The binder, a nanobody, covers a largely hydrophobic surface of a bacterial thioredoxin family protein, made up of one side of a helix, the neighbouring strands and their adjoining loops.

The target sequence is: MTEKAIFYHAGCSVCLDAEQVVADAIDPARYDVERVHLGETPGRVPEAENAGVRSVPALVLGGQAYHINFGAPIDALRA

The starting nanobody is: EVQLVESGGGVVQPGGSLRLSCAASGSISNINFSAWYRQAPGKQRELVALINNKGSIVSADSVKGRFTISRVNAKDTVYLQMNSLRPEDTALYYCYMFTIRRGRASDYWGQGTLVTVSS

A model of the two together, with the target as the first chain:
């Protein structure tokens, strides 16, 4: 059984490159990494906020948010 | 417990070069990726470059072609080679390492090393 991880991003060039590089570092036999584009699905911004995401790109794993970059604050992605 | 220690910062002229180094005070196993961030006064911390456990790299557009991230085989040491430095590269540079072990993620931040680019 794989554990869930969610990678939130907004489509910036650094976000897209970082998404791939970070996701490739995570063992797919152990983790199912869902990739969420908050610019395209702003209705998912509240779930990211509740998980502790303050900016994107960010990885949520084990109930904790890990910020990969601090460039796009999540408030700016709200619809 | 484990600390990341950066070194190699300093004052340099525009067009100059610096090499930043980052070492862990102890052993960190299963590093998934390492990165360098920077924060200039009054600005948010930003990703400069990231290297994963397979050797893949991402760099900020502002530093592509000028900065190169690398690591040593033991994966406890990461470097940032900074060439063609500009005044806008002036910032506090932080080392970062992310690891997953036994289903638990941990991250580690250095205290930062200052880079000042001025004539």
């Amino acid at each position: 059984m794989t554990e869930k991880a969610i990678f939130y991003h907004a489509g910036c060039s650094v976000c897209l490159d970082a998404e791939q590089v970070v996701a490739d570092a995570i063992d797919p036999a152990r983790y199912d990494v869902e990739r969420v584009h908050l610019g395209e699905t702003p209705g998912r911004v509240p779930e990211a906020e509740n998980a502790g995401v303050r900016s994107v790109p960010a990885l949520v794993l084990g109930g904790q948010a890990y910020h990969i970059n601090f460039g796009a604050p999540i408030d700016a992605l709200r619809a | 417990e484990v600390q990341l220690v950066e070194s190699g910062g300093g004052v340099v002229q525009p067009g100059g070069s610096l090499r930043l180094s980052c070492a862990a005070s102890g052993s960190i196993s299963n590093i998934n990726f390492s990165a360098w961030y920077r924060q200039a006064p009054g600005k948010q911390r930003e990703l400069v470059a990231l290297i994963n456990n397979k050797g893949s790299i991402v760099s900020a557009d502002s530093v592509k072609g000028r900065f190169t991230i690398s690591r040593v085989n033991a994966k406890d040491t990461v470097y940032l080679q900074m060439n063609s430095l500009r005044p806008e590269d002036t910032a506090l540079y932080y080392c970062y390492m992310f690891t997953i072990r036994r289903g638990r993620a941990s991250d580690y931040w250095g205290q930062g090393t200052l880079v000042t680019v001025s004539s």

Numbering runs sequentially along each chain and follows no antibody scheme. All structures and effects of mutations here are computed, not measured.

Initially, CDR1 and CDR2 lie along the target's helix from Asp17 to Ala25, CDR3 reaches target Tyr31, Leu59, Leu61 and Tyr66, and the framework covers target Ile68 to Phe70. Each candidate is built on the best design so far, the parent, and compared with it.

The first candidate is Phe98→Leu + Ala105→Val, in CDR3. Phe98 rests on target Leu59 and Tyr66, while Ala105 touches Tyr66 and hydrogen-bonds to it through the backbone. The predicted interaction loses a great deal of strength, and no reliable pose emerges. Losing the ring or crowding Tyr66 could be responsible.

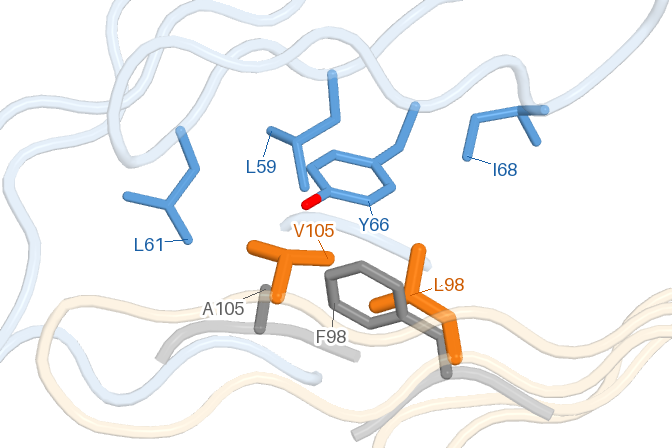
Phe98→Leu + Ala105→Val near target Leu59, Leu61, Tyr66 and Ile68, with old side chains gray, new ones orange and target residues blue. Each close-up shows one of several predicted models, with close polar atoms joined by dashes; the text goes by what most predictions agree on, which may be fewer bonds.

Asn53→Ile + Asp107→Arg alters a CDR2 residue that hydrogen-bonds to the backbone of target Ala25 and a CDR3 residue lying against Tyr66. The pair renders the modelled binder far less sticky, with no settled placement. Isoleucine cannot make that side-chain bond and arginine reverses a charge, but their effects cannot be separated.

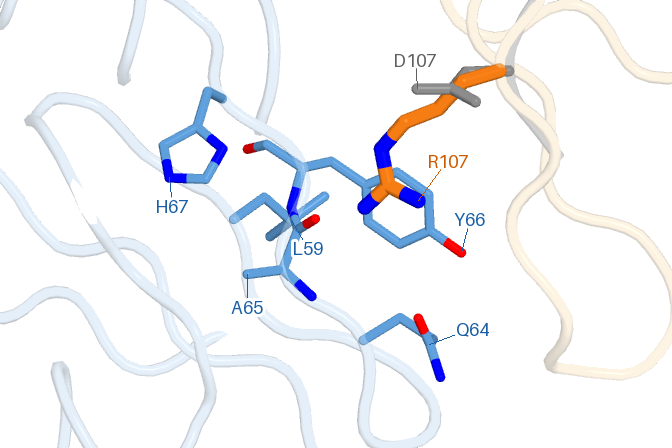
Asp107→Arg, overlaid on the parent's pose, near target Leu59, Tyr66 and His67.

Phe33→Trp enlarges the CDR1 ring that sits on target Val22 and Ile68. The predicted binding outlook is strongly negative, and the complex is too uncertain to read. In this parent, the surrounding loops may not accommodate the change.

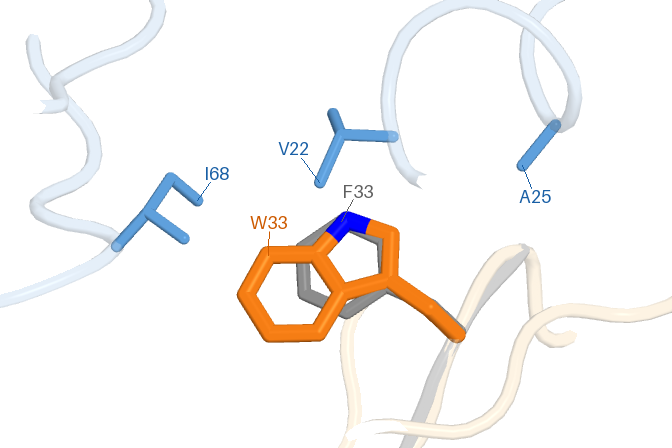
Phe33→Trp, overlaid on the parent's pose, with target Val22, Ala25 and Ile68.

Phe33→Trp + Ile100→Gly repeats that mutation and removes the CDR3 side chain contacting target Ile26, Tyr31 and Leu61. Computed affinity is badly compromised, again without a dependable pose. Glycine presumably leaves a hydrophobic patch uncovered, but the tryptophan alone already produces such a loss.

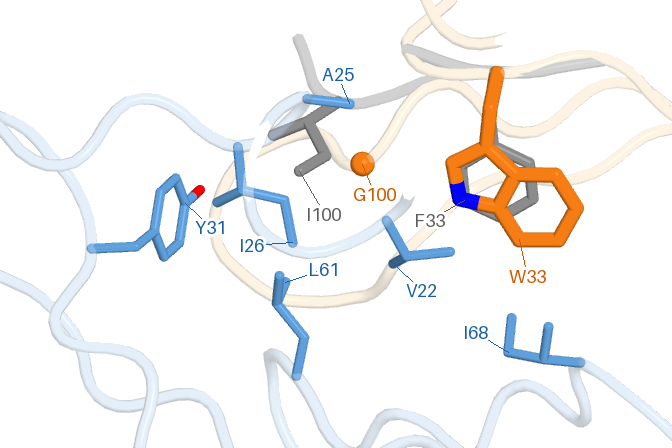
Phe33→Trp + Ile100→Gly, overlaid on the parent's pose, with target Val22, Ile26, Tyr31, Leu61 and Ile68.

Phe33→Tyr + Arg101→Leu adds a hydroxyl to the ring on target Val22 and Ile68 and replaces a CDR3 arginine with no consistent target contact. The modelled interaction weakens sharply, and the docking becomes uncertain. Burying a hydroxyl among aliphatic side chains may be costly, though the leucine could also contribute.

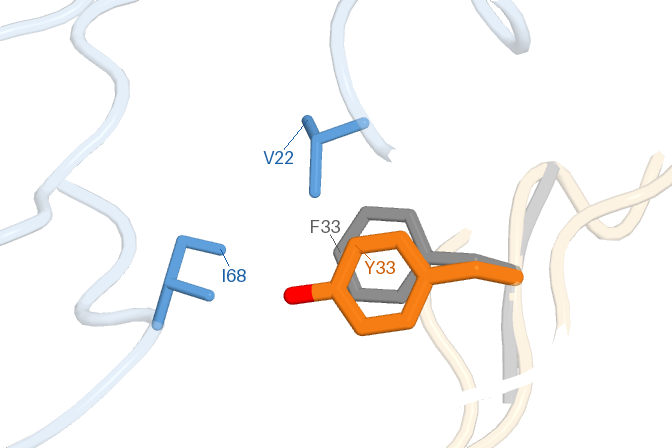
Phe33→Tyr, overlaid on the parent's pose, with target Val22 and Ile68.

Ile57→Pro changes a CDR2 residue that only grazes target Val21. It is predicted to make the binder much less sticky, and no clear pose remains. So small a contact hardly explains this; proline, which lacks an amide hydrogen and restricts the backbone, probably disturbs its neighbours Ser56 and Val58 on the target helix.

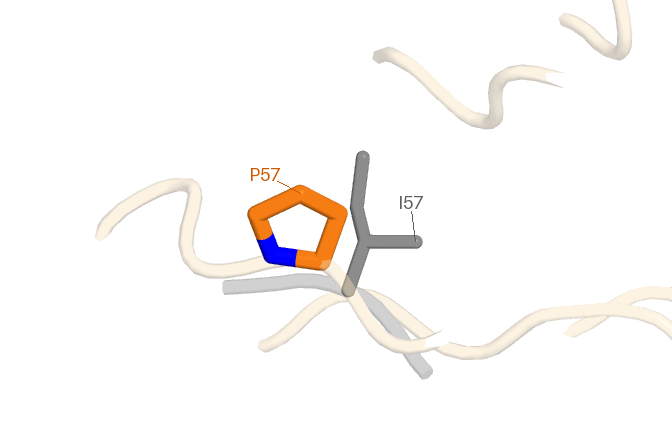
Ile57→Pro, with no target residue close enough to be drawn.

Arg102→Gly removes a long, charged CDR3 side chain that has no lasting hold on the target. The computed outlook for binding is positive. Glycine makes no steady contact either, so contacts do not explain the gain. It may let the loop turn more easily, or relieve repulsion from nearby target Arg30. This candidate becomes the parent.

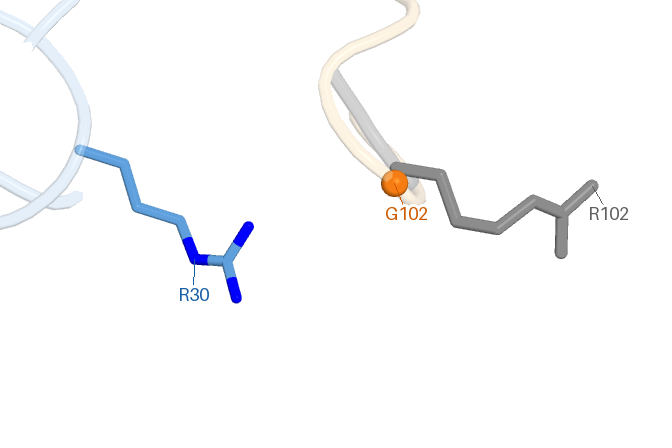
Arg102→Gly with target Arg30.

Asn32→Phe + Val58→Tyr puts rings at two binder positions along the helix. Asn32 hydrogen-bonds to the backbone of target Ala25, and Val58 touches Asp17 and Val21. Predicted affinity falls steeply, with no trustworthy arrangement of the chains. The lost hydrogen bond, the added bulk or both could be the cause.

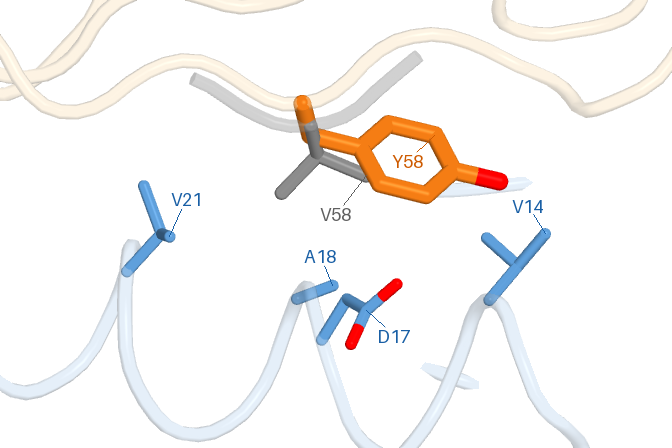
Val58→Tyr, overlaid on the parent's pose, with target Val14, Asp17, Ala18 and Val21.

Ser56→Phe replaces a small CDR2 residue resting on target Val21. The modelled interaction is much weaker than the parent's. The ring still meets Val21 and now reaches Asp24 too, so extra contact is no guarantee of a gain. A bulky nonpolar group is probably a poor neighbour for that carboxylate.

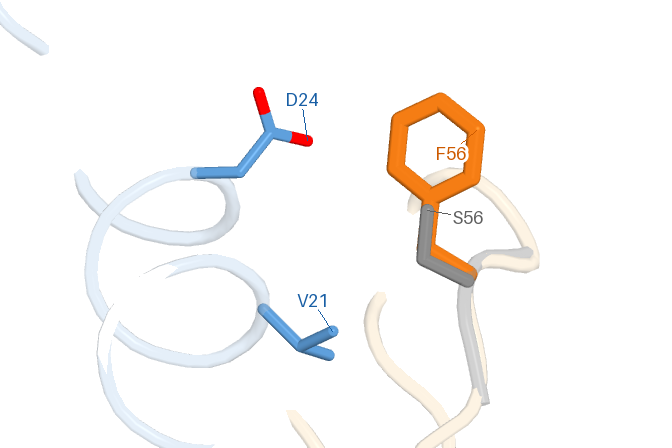
Ser56→Phe with target Val21 and Asp24.

Phe33→Lys swaps the ring on target Val22 and Ile68 for a flexible, charged chain. The binder comes out far less sticky in the prediction and finds no definite pose. Those hydrophobic residues offer nothing to compensate a buried charge, which likely accounts for the loss.

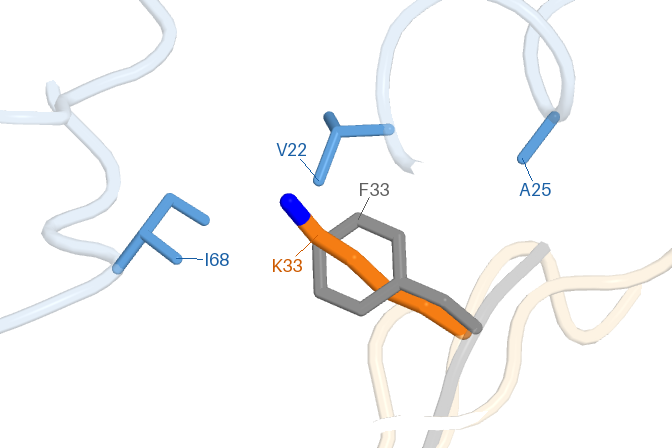
Phe33→Lys, overlaid on the parent's pose, with target Val22, Ala25 and Ile68.

Val58→Phe + Phe98→Tyr enlarges the binder's contact with target Asp17 and Val21 and adds a hydroxyl to the ring on Leu59 and Tyr66. The expected effect on binding is strongly negative, and the pose is unresolved. Both candidates with a ring at 58 fare badly, suggesting limited room, but each carries a second mutation.

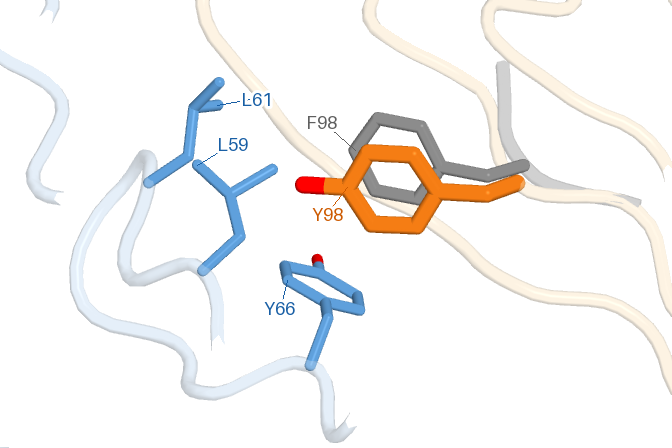
Phe98→Tyr, overlaid on the parent's pose, with target Leu59, Leu61 and Tyr66.

Asp107→Glu lengthens the acidic side chain against target Tyr66 by one methylene. Computed affinity is essentially conserved. Glutamate lies against the same tyrosine, apparently doing the same job with the same charge, and the parent stays as it is.

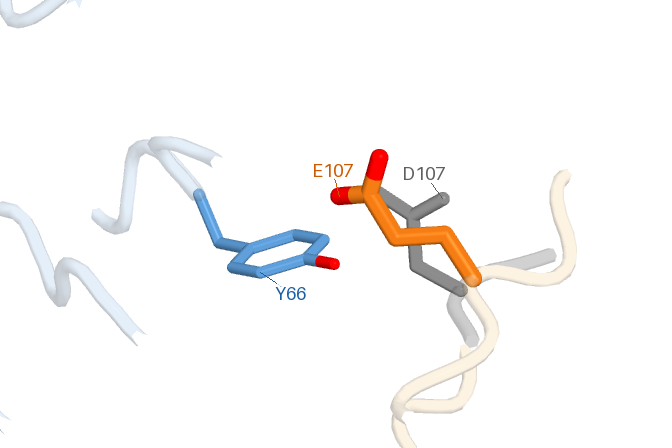
Asp107→Glu with target Tyr66.

Phe33→Trp + Asp107→Glu combines two earlier mutations, one facing target Val22 and Ile68, the other Tyr66, in the parent carrying Gly102. The predicted interaction gains strength. Trp33 keeps the phenylalanine's partners and extends to target Ala25 and Ile26, while Glu107 stays on Tyr66.

Since the glutamate alone is neutral, broader hydrophobic coverage by the indole is the likely source of the gain. Yet the same tryptophan fares very poorly in the starting design, so it seems to depend on Gly102, Glu107 or both, for reasons the contacts do not reveal. Both mutations are carried forward.

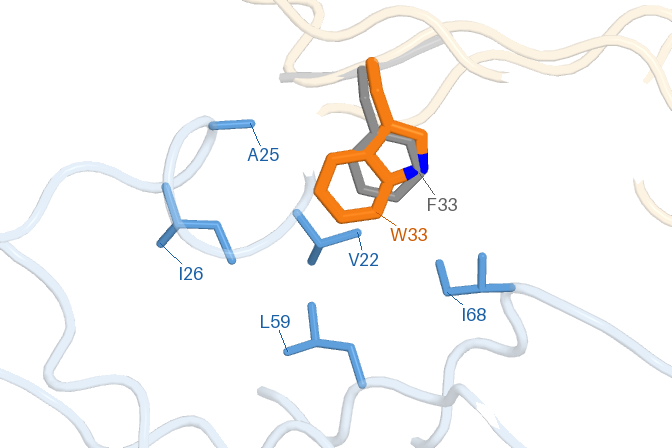
Phe33→Trp with target Val22, Ala25, Ile26, Leu59 and Ile68.

Leu50→Val shortens a CDR2 residue that, in this parent, just brushes target Val21 and Ile68. It leaves the modelled binder much less sticky, without a convincing pose. The direct contacts are too slight to explain that; leucine may instead support the binder's own side chains at the interface.

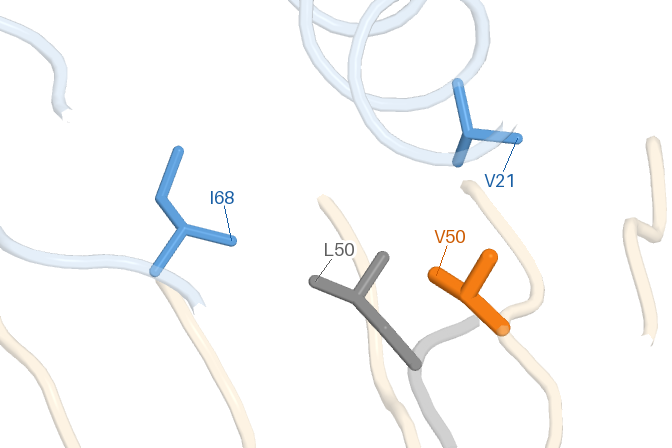
Leu50→Val with target Val21 and Ile68.

Asn52→Tyr replaces a CDR2 amide that hydrogen-bonds to the backbone of target Val21 and nestles against Val21 and Ala25. The predicted outlook is heavily negative, and the binder cannot be placed with confidence. Tyrosine is probably too long to reproduce that bond and too bulky to sit so close to the helix.

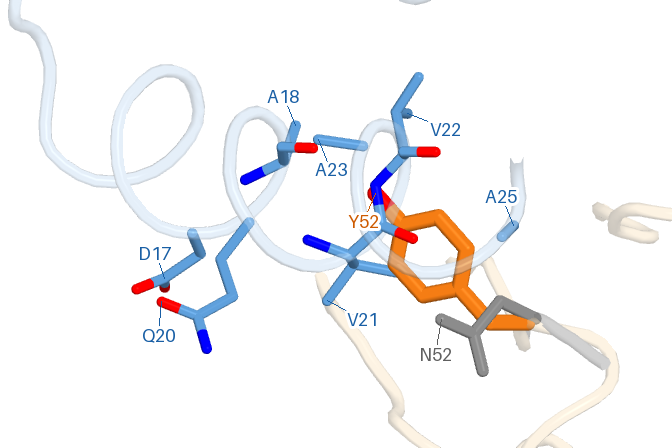
Asn52→Tyr, overlaid on the parent's pose, with target residues including Gln20, Val21, Val22 and Ala25.

Arg104→Thr shortens and neutralizes a CDR3 residue in marginal contact with target Tyr31. Predicted affinity is about the same. Threonine likewise only skims Tyr31, suggesting that this side chain contributes little, and the parent is kept.

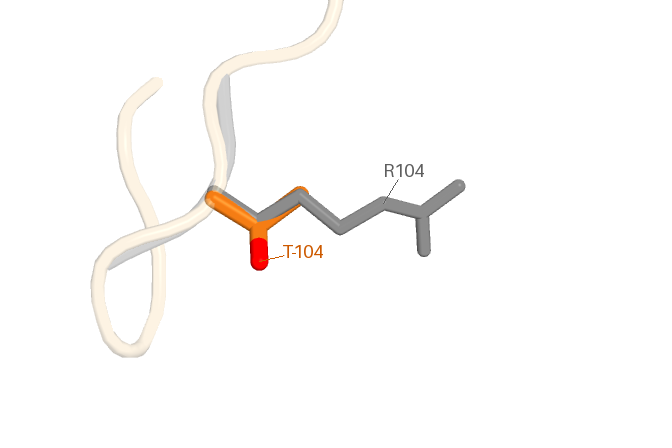
Arg104→Thr, with no target residue close enough to be drawn.

Ser56→Met + Phe98→Val enlarges the binder residue on target Val21 and shrinks the one on Leu59 and Tyr66. The computed interaction loses much of its strength, and no firm pose is found. Methionine may share phenylalanine's difficulty at 56, and valine may leave a gap at 98, but neither is tested alone.

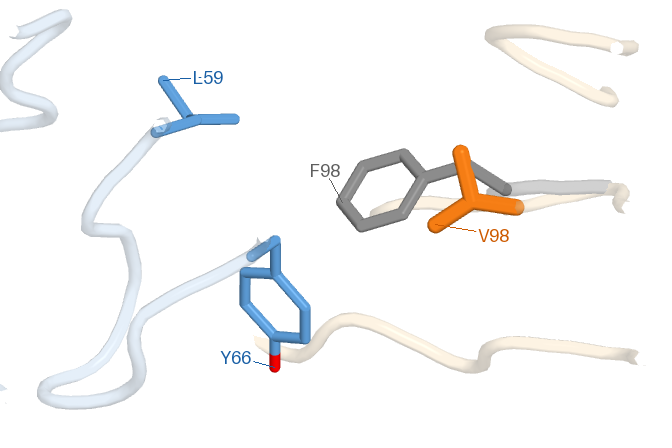
Phe98→Val, overlaid on the parent's pose, with target Leu59 and Tyr66.

The best design overall carries Phe33→Trp + Arg102→Gly + Asp107→Glu. Its predicted binding is far better than the starting nanobody's, though the modelled interface is only moderately certain.

Its sequence is: EVQLVESGGGVVQPGGSLRLSCAASGSISNINWSAWYRQAPGKQRELVALINNKGSIVSADSVKGRFTISRVNAKDTVYLQMNSLRPEDTALYYCYMFTIRGGRASEYWGQGTLVTVSS

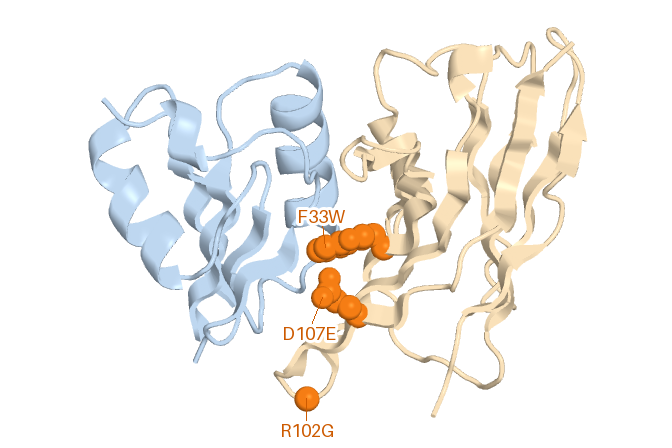
The whole final complex, with the target pale blue, the binder pale orange and side chains that differ from the start as orange spheres.

For this target, the predictions favor hydrophobic coverage of the central patch. Binder Trp33 spans target Val22, Ala25, Ile26 and Ile68, although its benefit appears only alongside Gly102 and Glu107. Binder Phe98 covers target Leu59 and Tyr66, and Ile100 covers Ile26, Tyr31 and Leu61. Every candidate altering either is predicted to bind much worse, though always with another mutation present.

Along the helix, the models favor compact side chains. Binder Asn32, Asn52 and Asn53, together with Lys54, hydrogen-bond to the target backbone at Val21, Asp24 and Ala25, while Ser56 and Val58 fit against Val21. The framework contributes too, although it is never varied: binder Tyr37, Arg45 and Trp109 surround target Phe70, Lys64 forms a salt bridge with target Asp17, and Asp61 hydrogen-bonds to target Ser13.

In CDR3, the predictions prefer glycine to arginine at 102, and accept either acid at 107 and threonine at 104. They argue against lysine at 33, bulk at 52 or 56 and possibly 58, proline at 57, and shortening Leu50, even though those last two positions hardly touch the target.